Designing a minibinder against an archaeal DNA-binding protein

The target is a DNA-binding protein from Archaea.

Target sequence: MDLDRFADDAPADDAPGDGRVCVVATQPETFQRCRDGYYPAPRSYDRTRAAFDYMAFYRTAPVSAVTHYARVTDRVEQRRGRPGPLDEADWKALIDPFSEESVVVVFEFDEPVPLESPVESTGDAVRGAWYCSVSDLRTAGTLSALADRAET

Starting binder sequence: QRRVNVLKVFGSEEELLAGAALFQKPGLPPSPDRAEAIKILRRAVLALEDNKELPEEDVETLIEIYEKSDVLTDEEKAFLARVRKRASQ

Predicted starting complex, target first:
């Protein structure tokens, strides 16, 4: 069998260029959950109320780039200790380091799509949430160029 | 285009990630050599994650930076020396 089978199974990069994107920073464990299909945010964060079709993931050093985006398929509100997408280990890993809130919104995704050209940092980083288009992700080249196009 | 196995060249994922962080340390003076090295190291990290190989010319560029640059720290030089050694094996 072909050893390249996994590369051939990668999700297609076919999002419309005018698709609305929310770009967020992720540390490694958070990004792994995005690969697993979900991203939690404390309910107080503005991104839980913003309109967008995709999330894109800036990965902290040493990657220092936006490398993937994913189509949002659902937003699920969850209170700690209640049934939902996060178990207690997830809450401890993904929420506790950043917030004492007991309610999150969990964004659920199709499999994340790698950008053909990652949007690379040259010393800057994503802070908070940035809003842009899929076309912006594909054409910015650098994080500073993406920042110039994005809304906060 | 010829390609090379990422782990053969960098030894381990941990070593590769440490190298990528090393070339991005705060306070390092800007340099085209440092900028080029980090672009290649980032490509290598992403290639490893996707079970892909790295273009051989990227490795050749890292070795050239090691041999010709006059701005690298001792730690950056030591990292690239290990890359050159592994690439030659």
């Amino acid at each position: 069998m072909d050893l390249d089978r996994f590369a051939d199974d990668a999700p297609a990069d076919d999002a419309p260029g005018d698709g609305r994107v929310c770009v967020v920073a992720t540390q490694p464990e958070t990004f792994q959950r995005c690969r697993d299909g979900y991203y939690p945010a404390p309910r107080s964060y503005d991104r839980t109320r913003a309109a967008f079709d995709y999330m894109a993931f800036y990965r902290t050093a040493p990657v220092s780039a936006v490398t993937h985006y994913a189509r949002v398929t659902d937003r699920v509100e969850q209170r700690r200790g209640r049934p939902g997408p996060l178990d207690e280990a997830d809450w401890k890993a993904l929420i506790d380091p950043f917030s004492e809130e007991s309610v999150v919104v969990v964004f659920e995704f199709d499999e994340p799509v790698p950008l053909e050209s990652p949007v690379e940092s040259t010393g800057d980083a994503v802070r908070g949430a940035w809003y842009c288009s899929v076309s912006d992700l594909r054409t910015a080249g650098t994080l500073s160029a993406l920042a110039d196009r994005a809304e906060t | 285009q010829r390609r090379v196995n990422v782990l053969k060249v960098f030894g381990s994922e941990e070593e590769l990630l440490a190298g990528a962080a090393l070339f991005q340390k705060p306070g390092l003076p800007p340099s085209p050599d440092r900028a080029e090295a980090i672009k290649i190291l980032r490509r290598a990290v992403l290639a490893l994650e996707d079970n892909k190989e790295l273009p051989e010319e990227d490795v050749e560029t890292l070795i050239e930076i090691y041999e010709k640059s006059d701005v690298l720290t001792d730690e950056e030089k030591a990292f690239l020396a290990r890359v050159r050694k592994r690439a030659s094996q």

All structures and effects on binding described here are predicted by computer, and none has been measured.

Trial 1. What happens when the binder takes K25->E and R42->K together? K25 lies in a loop and makes no steady target contact. R42, in helix 3, hydrogen-bonds to the backbone of target V63 and both packs against and forms a salt bridge with target E120.

Prediction: The variant ranks far lower than the starting design, which stays the current lead. No reliable bound arrangement emerges, and this trial alone cannot show whether one change or the combination is responsible.

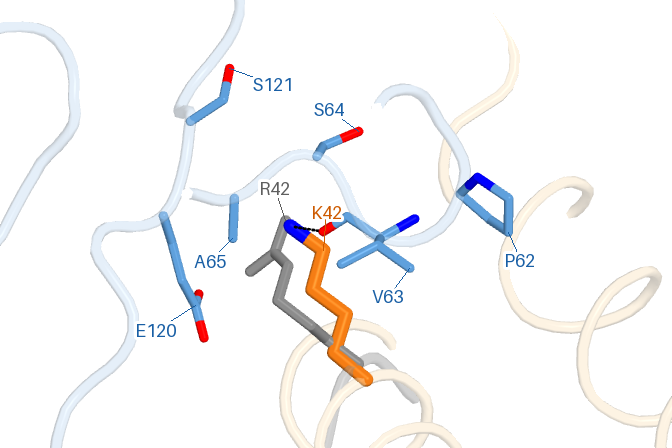
Binder R42->K near target V63 and E120, with the old side chain gray, the new one orange and target residues blue. Throughout, dashed lines are the polar contacts of just the one model drawn; the text counts only contacts that most of the models share.

Trial 2. How do L46->F and D50->K, both in binder helix 3, affect the design? L46 rests against target T67, while D50 only grazes target R35.

Prediction: Predicted binding is improved, and both changes enter the current lead. F46 lies against target A65, T67, P118 and E120. K50 contacts target P114 and E116 and hydrogen-bonds to the E116 backbone. The larger ring and longer chain probably cover more surface, though neither can be credited alone. The binder also shifts: its A21 and Q24 now pack against target P62 in place of L17, and R42 gains a hydrogen bond to the P62 backbone. Q24 loses its bond to target S64, and R42 its packing against E120.

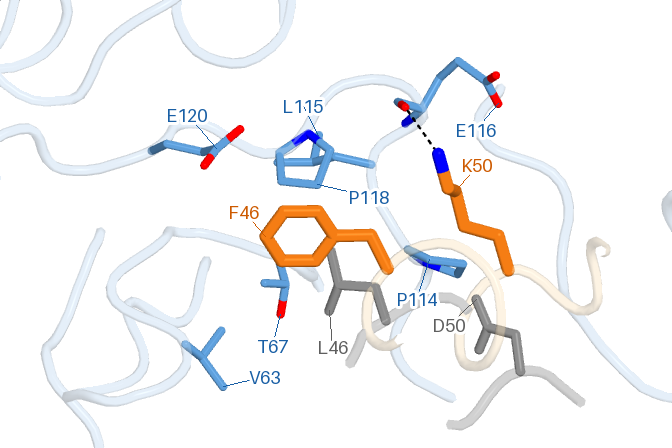
Binder L46->F and D50->K with target T67, P114, E116, P118 and E120.

Trial 3. What does F46->H do? The binder's phenyl ring spans target A65, T67, P118 and E120.

Prediction: The change is expected to hurt badly, and the binder can no longer be placed with confidence. Histidine is also aromatic, but it is smaller and more polar, which probably suits this patch less well.

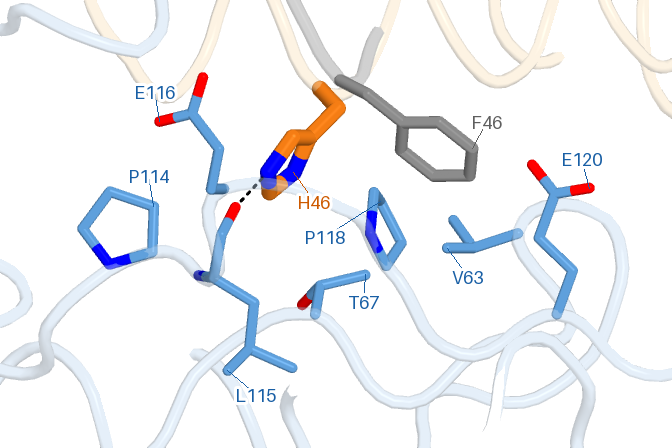
Binder F46->H beside target T67, P118 and E120.

Trial 4. How does the binder fare with E49->S in helix 3? E49 forms salt bridges with target R35 and R59 and leans on H68.

Prediction: It scores far below the current lead, with no dependable pose. Serine is short and neutral, so the likely cost is the lost charge pairing with the arginines.

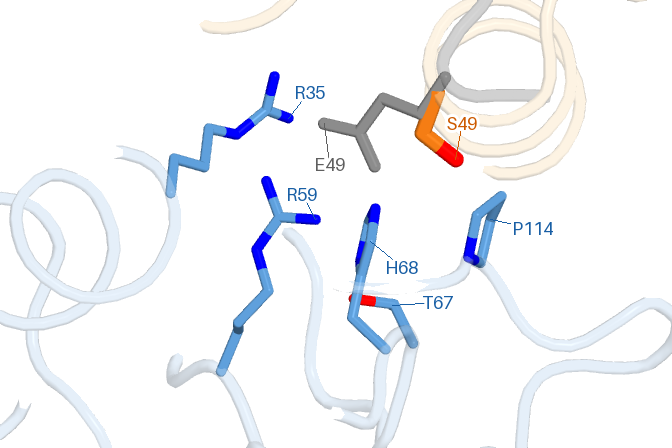
Binder E49->S, laid onto the earlier design's pose, with target R35, R59 and H68.

Trial 5. What follows from R42->M? In the current lead, binder R42 donates a hydrogen bond to the backbone of target P62.

Prediction: Predicted binding is sharply reduced, and the docking becomes uncertain. Methionine keeps a long side chain but has neither a positive charge nor a hydrogen-bond donor, which suggests that length alone is not enough here.

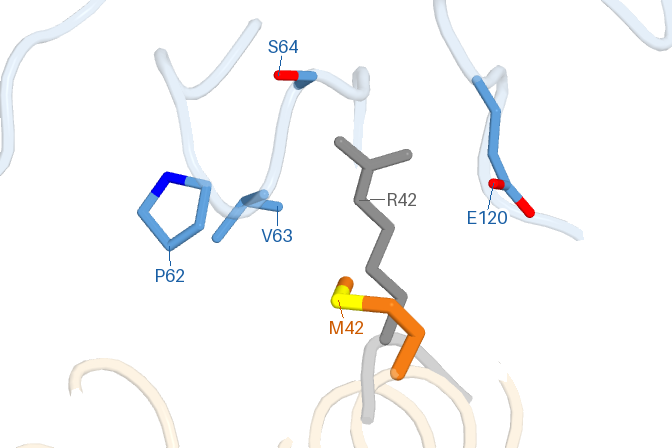
Binder R42->M near target P62, V63 and E120.

Trial 6. What about R42->K by itself? It replaces the same binder arginine, bonded to the target P62 backbone.

Prediction: This variant ranks higher and becomes the current lead. K42 hydrogen-bonds to the backbone of target V63 and forms a salt bridge with E120, while binder K52 loses a salt bridge with target E116. Lysine seems to place its charge well in the shifted pose. The same change was part of trial 1, so that loss may reflect K25->E or the different interface of the starting design.

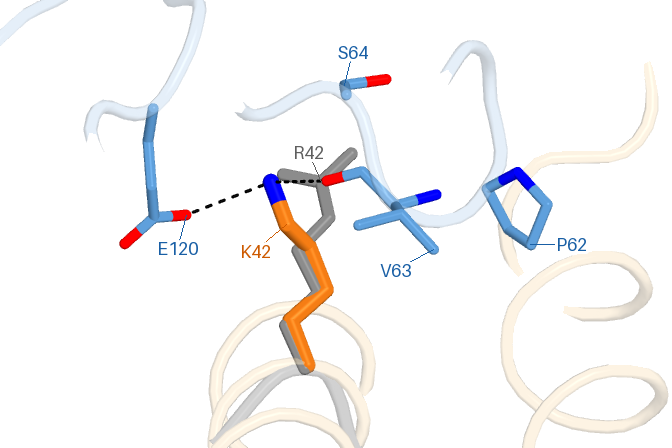
Binder R42->K near target P62, V63 and E120.

Trial 7. What is the effect of Q24->K in binder helix 2? Q24 sits against target P62 and hydrogen-bonds to its backbone.

Prediction: The change is predicted to be very harmful, leaving no well-defined complex. Lysine can donate hydrogen bonds too, but it may not reproduce the fit of the neutral amide, and its charge may be costly against a proline.

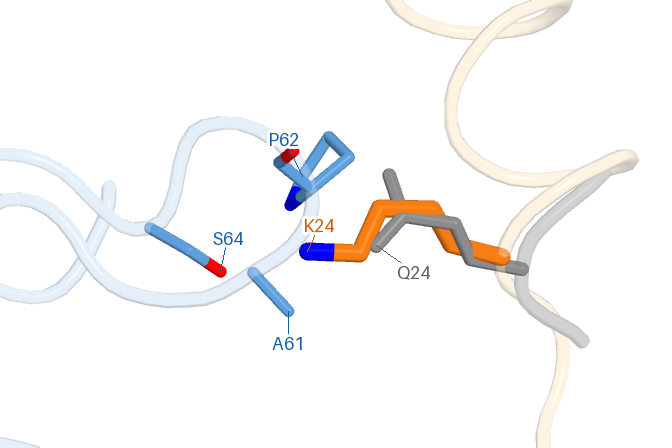
Binder Q24->K, laid onto the earlier design's pose, with target A61, P62 and S64.

Trial 8. How do F46->H and E49->D behave together? Binder F46 covers target A65, T67, P118 and E120, and binder E49 pairs with target R35 and R59 while touching H68.

Prediction: The pair scores far below the current lead. D49 keeps the glutamate's contacts, but H46 touches only P118. Binder K42 loses its bonds to target V63 and E120, and Q24 its packing against P62. New contacts, from binder L17 to target P62 and a salt bridge from binder K50 to target E116, do not compensate. Given trial 3, histidine is the likelier cause.

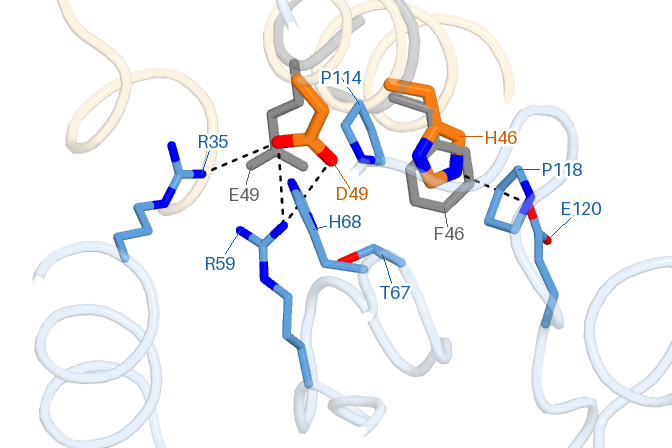
Binder F46->H and E49->D with target R35, R59, H68 and P118.

Trial 9. What comes of K50->H? Binder K50 runs along target P114 and E116, with a hydrogen bond to the E116 backbone.

Prediction: Predicted binding is greatly reduced, and no trustworthy pose remains. A shorter, mostly neutral ring probably cannot match lysine's reach or its attraction to the acidic E116.

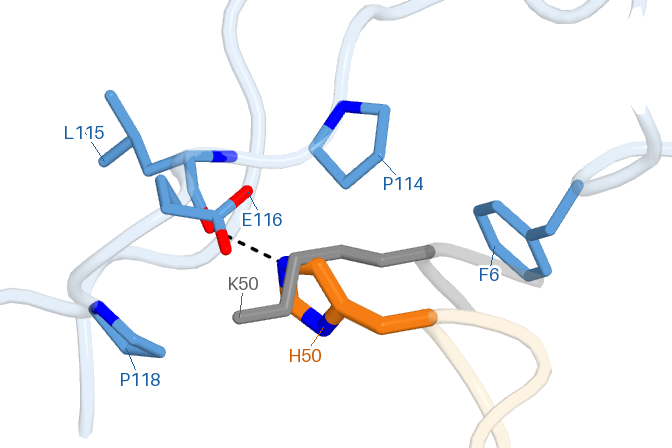
Binder K50->H beside target P114, L115 and E116.

Trial 10. What if F46->Y comes with K52->N? Binder F46 contacts target A65, T67, P118 and E120, whereas K52, in a binder loop, just brushes target E116.

Prediction: Together they are expected to hurt severely, and the binder's placement is unresolved. Tyrosine's hydroxyl may fit poorly, or the loss of charge near E116 may matter, but the effects cannot be separated.

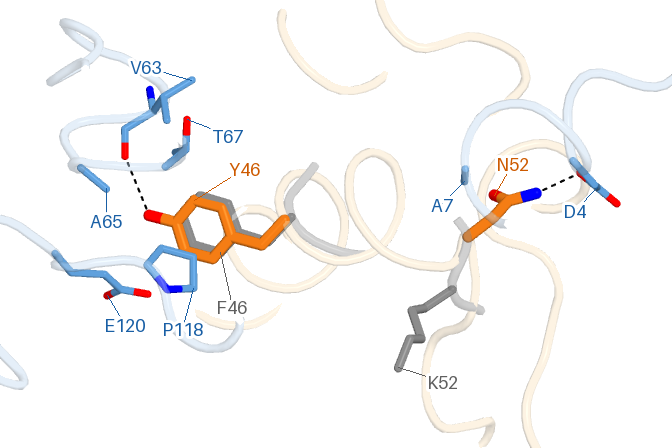
Binder F46->Y and K52->N with target D4, A7, T67, P118 and E120.

Trial 11. How does F46->V compare? Again the change replaces the binder ring lying across target A65, T67, P118 and E120.

Prediction: Valine ranks far lower and yields no convincing complex. It is nonpolar but probably too small to span the patch, so this position appears to need size as well as hydrophobicity.

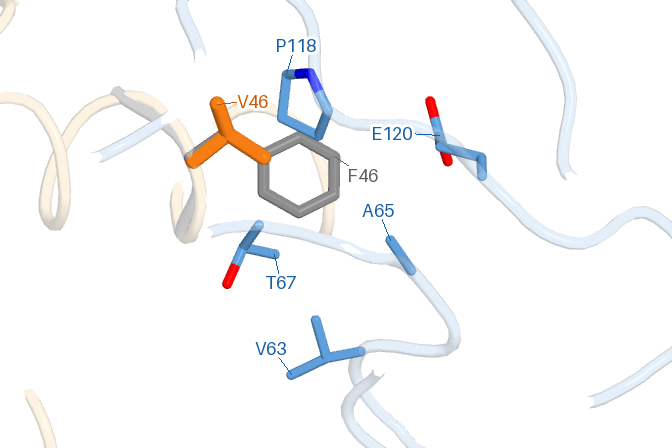
Binder F46->V, laid onto the earlier design's pose, with target A65, T67, P118 and E120.

Trial 12. What does N51->Q do in the loop after binder helix 3? N51 makes only glancing contact with target D8, D9 and A10.

Prediction: The change is predicted to be helpful and joins the current lead. Q51 settles against target A10. Glutamine carries the same amide on a chain one carbon longer, which plausibly closes the gap to this target loop.

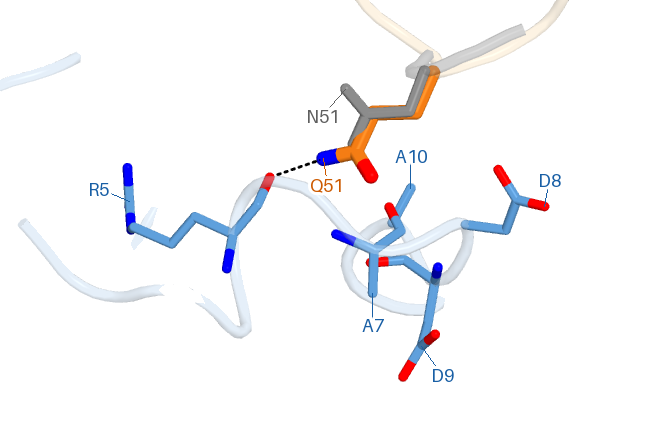
Binder N51->Q near target D8, D9 and A10.

Trial 13. How does E49->N play out? Binder E49 still bridges to target R35 and R59 and rests on H68.

Prediction: The variant scores well below the current lead, a large drop, and cannot be docked reliably. Asparagine can form hydrogen bonds but, like serine, is neutral, pointing again to a need for negative charge.

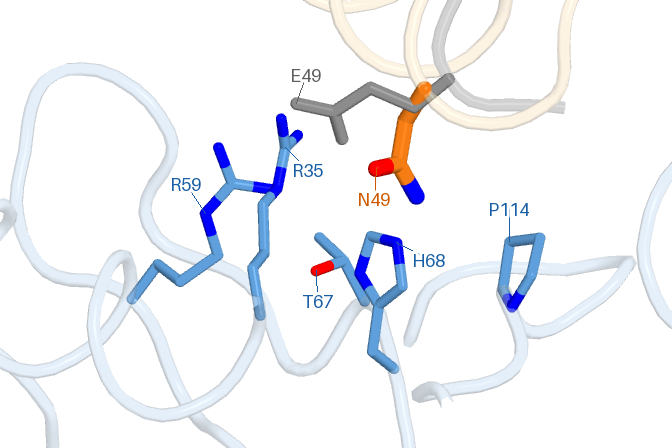
Binder E49->N, laid onto the earlier design's pose, with target R35, R59 and H68.

Trial 14. What happens with E13->R in binder helix 2? In the current lead, E13 forms a salt bridge with target R35.

Prediction: Predicted binding is strongly reduced, with no clear binding mode. Reversing the charge probably turns attraction to R35 into repulsion.

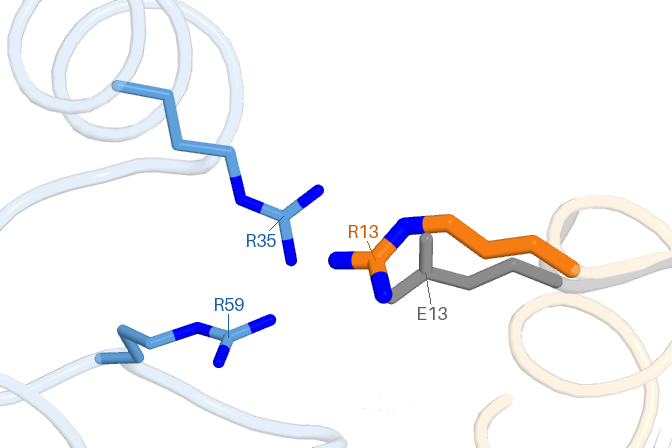
Binder E13->R, laid onto the earlier design's pose, with target R35 and R59.

Trial 15. What does E49->D do alone? The binder glutamate it replaces pairs with target R35 and R59 and contacts H68.

Prediction: Aspartate ranks higher and is carried forward. D49 keeps all those contacts. Binder Q51 now also touches target D9, while binder K42 and F46 lose packing against target V63. The shorter acid may seat the binder a little differently, but the contacts do not clearly explain the gain. The result supports histidine as the main problem in trial 8.

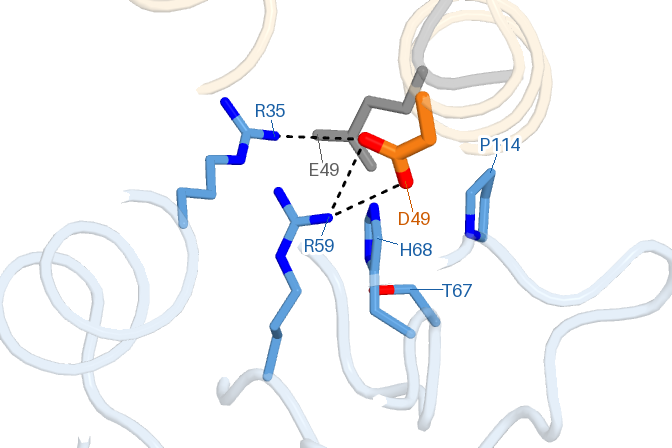
Binder E49->D with target R35, R59 and H68.

The best design overall combines R42->K, L46->F, E49->D, D50->K and N51->Q. It ranks far higher than the start in predicted binding, and its interface is modelled with confidence.

Final binder sequence: QRRVNVLKVFGSEEELLAGAALFQKPGLPPSPDRAEAIKILKRAVFALDKQKELPEEDVETLIEIYEKSDVLTDEEKAFLARVRKRASQ

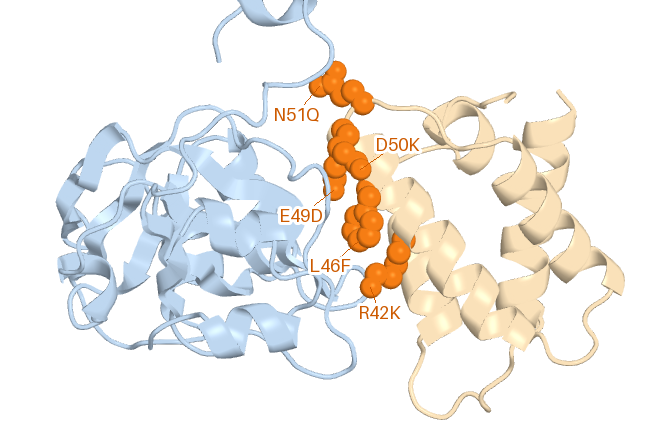
The whole final complex, with the target pale blue, the binder pale orange and side chains that differ from the start as orange spheres.

Against this target, the predictions favor acidic side chains facing target R35 and R59: glutamate at binder position 13, and aspartate ahead of glutamate at 49. They favor a large nonpolar ring, phenylalanine, at 46, across target A65, T67, P118 and E120. Lysine is preferred at 42, reaching target E120 and the V63 backbone, and at 50, along target P114 and E116. Binder A20, A21 and Q24 gather around target P62, with the neutral amide of Q24 bonding to its backbone. In the binder loop, glutamine at 51 reaches target D9 and A10, and K52 pairs with target E116.

The predictions disfavor neutral residues at binder position 49, a positive charge at 13, smaller or more polar side chains at 46, methionine at 42, lysine at 24 and histidine at 50. The single changes they reward keep a side chain's charge or polar character while adjusting its reach.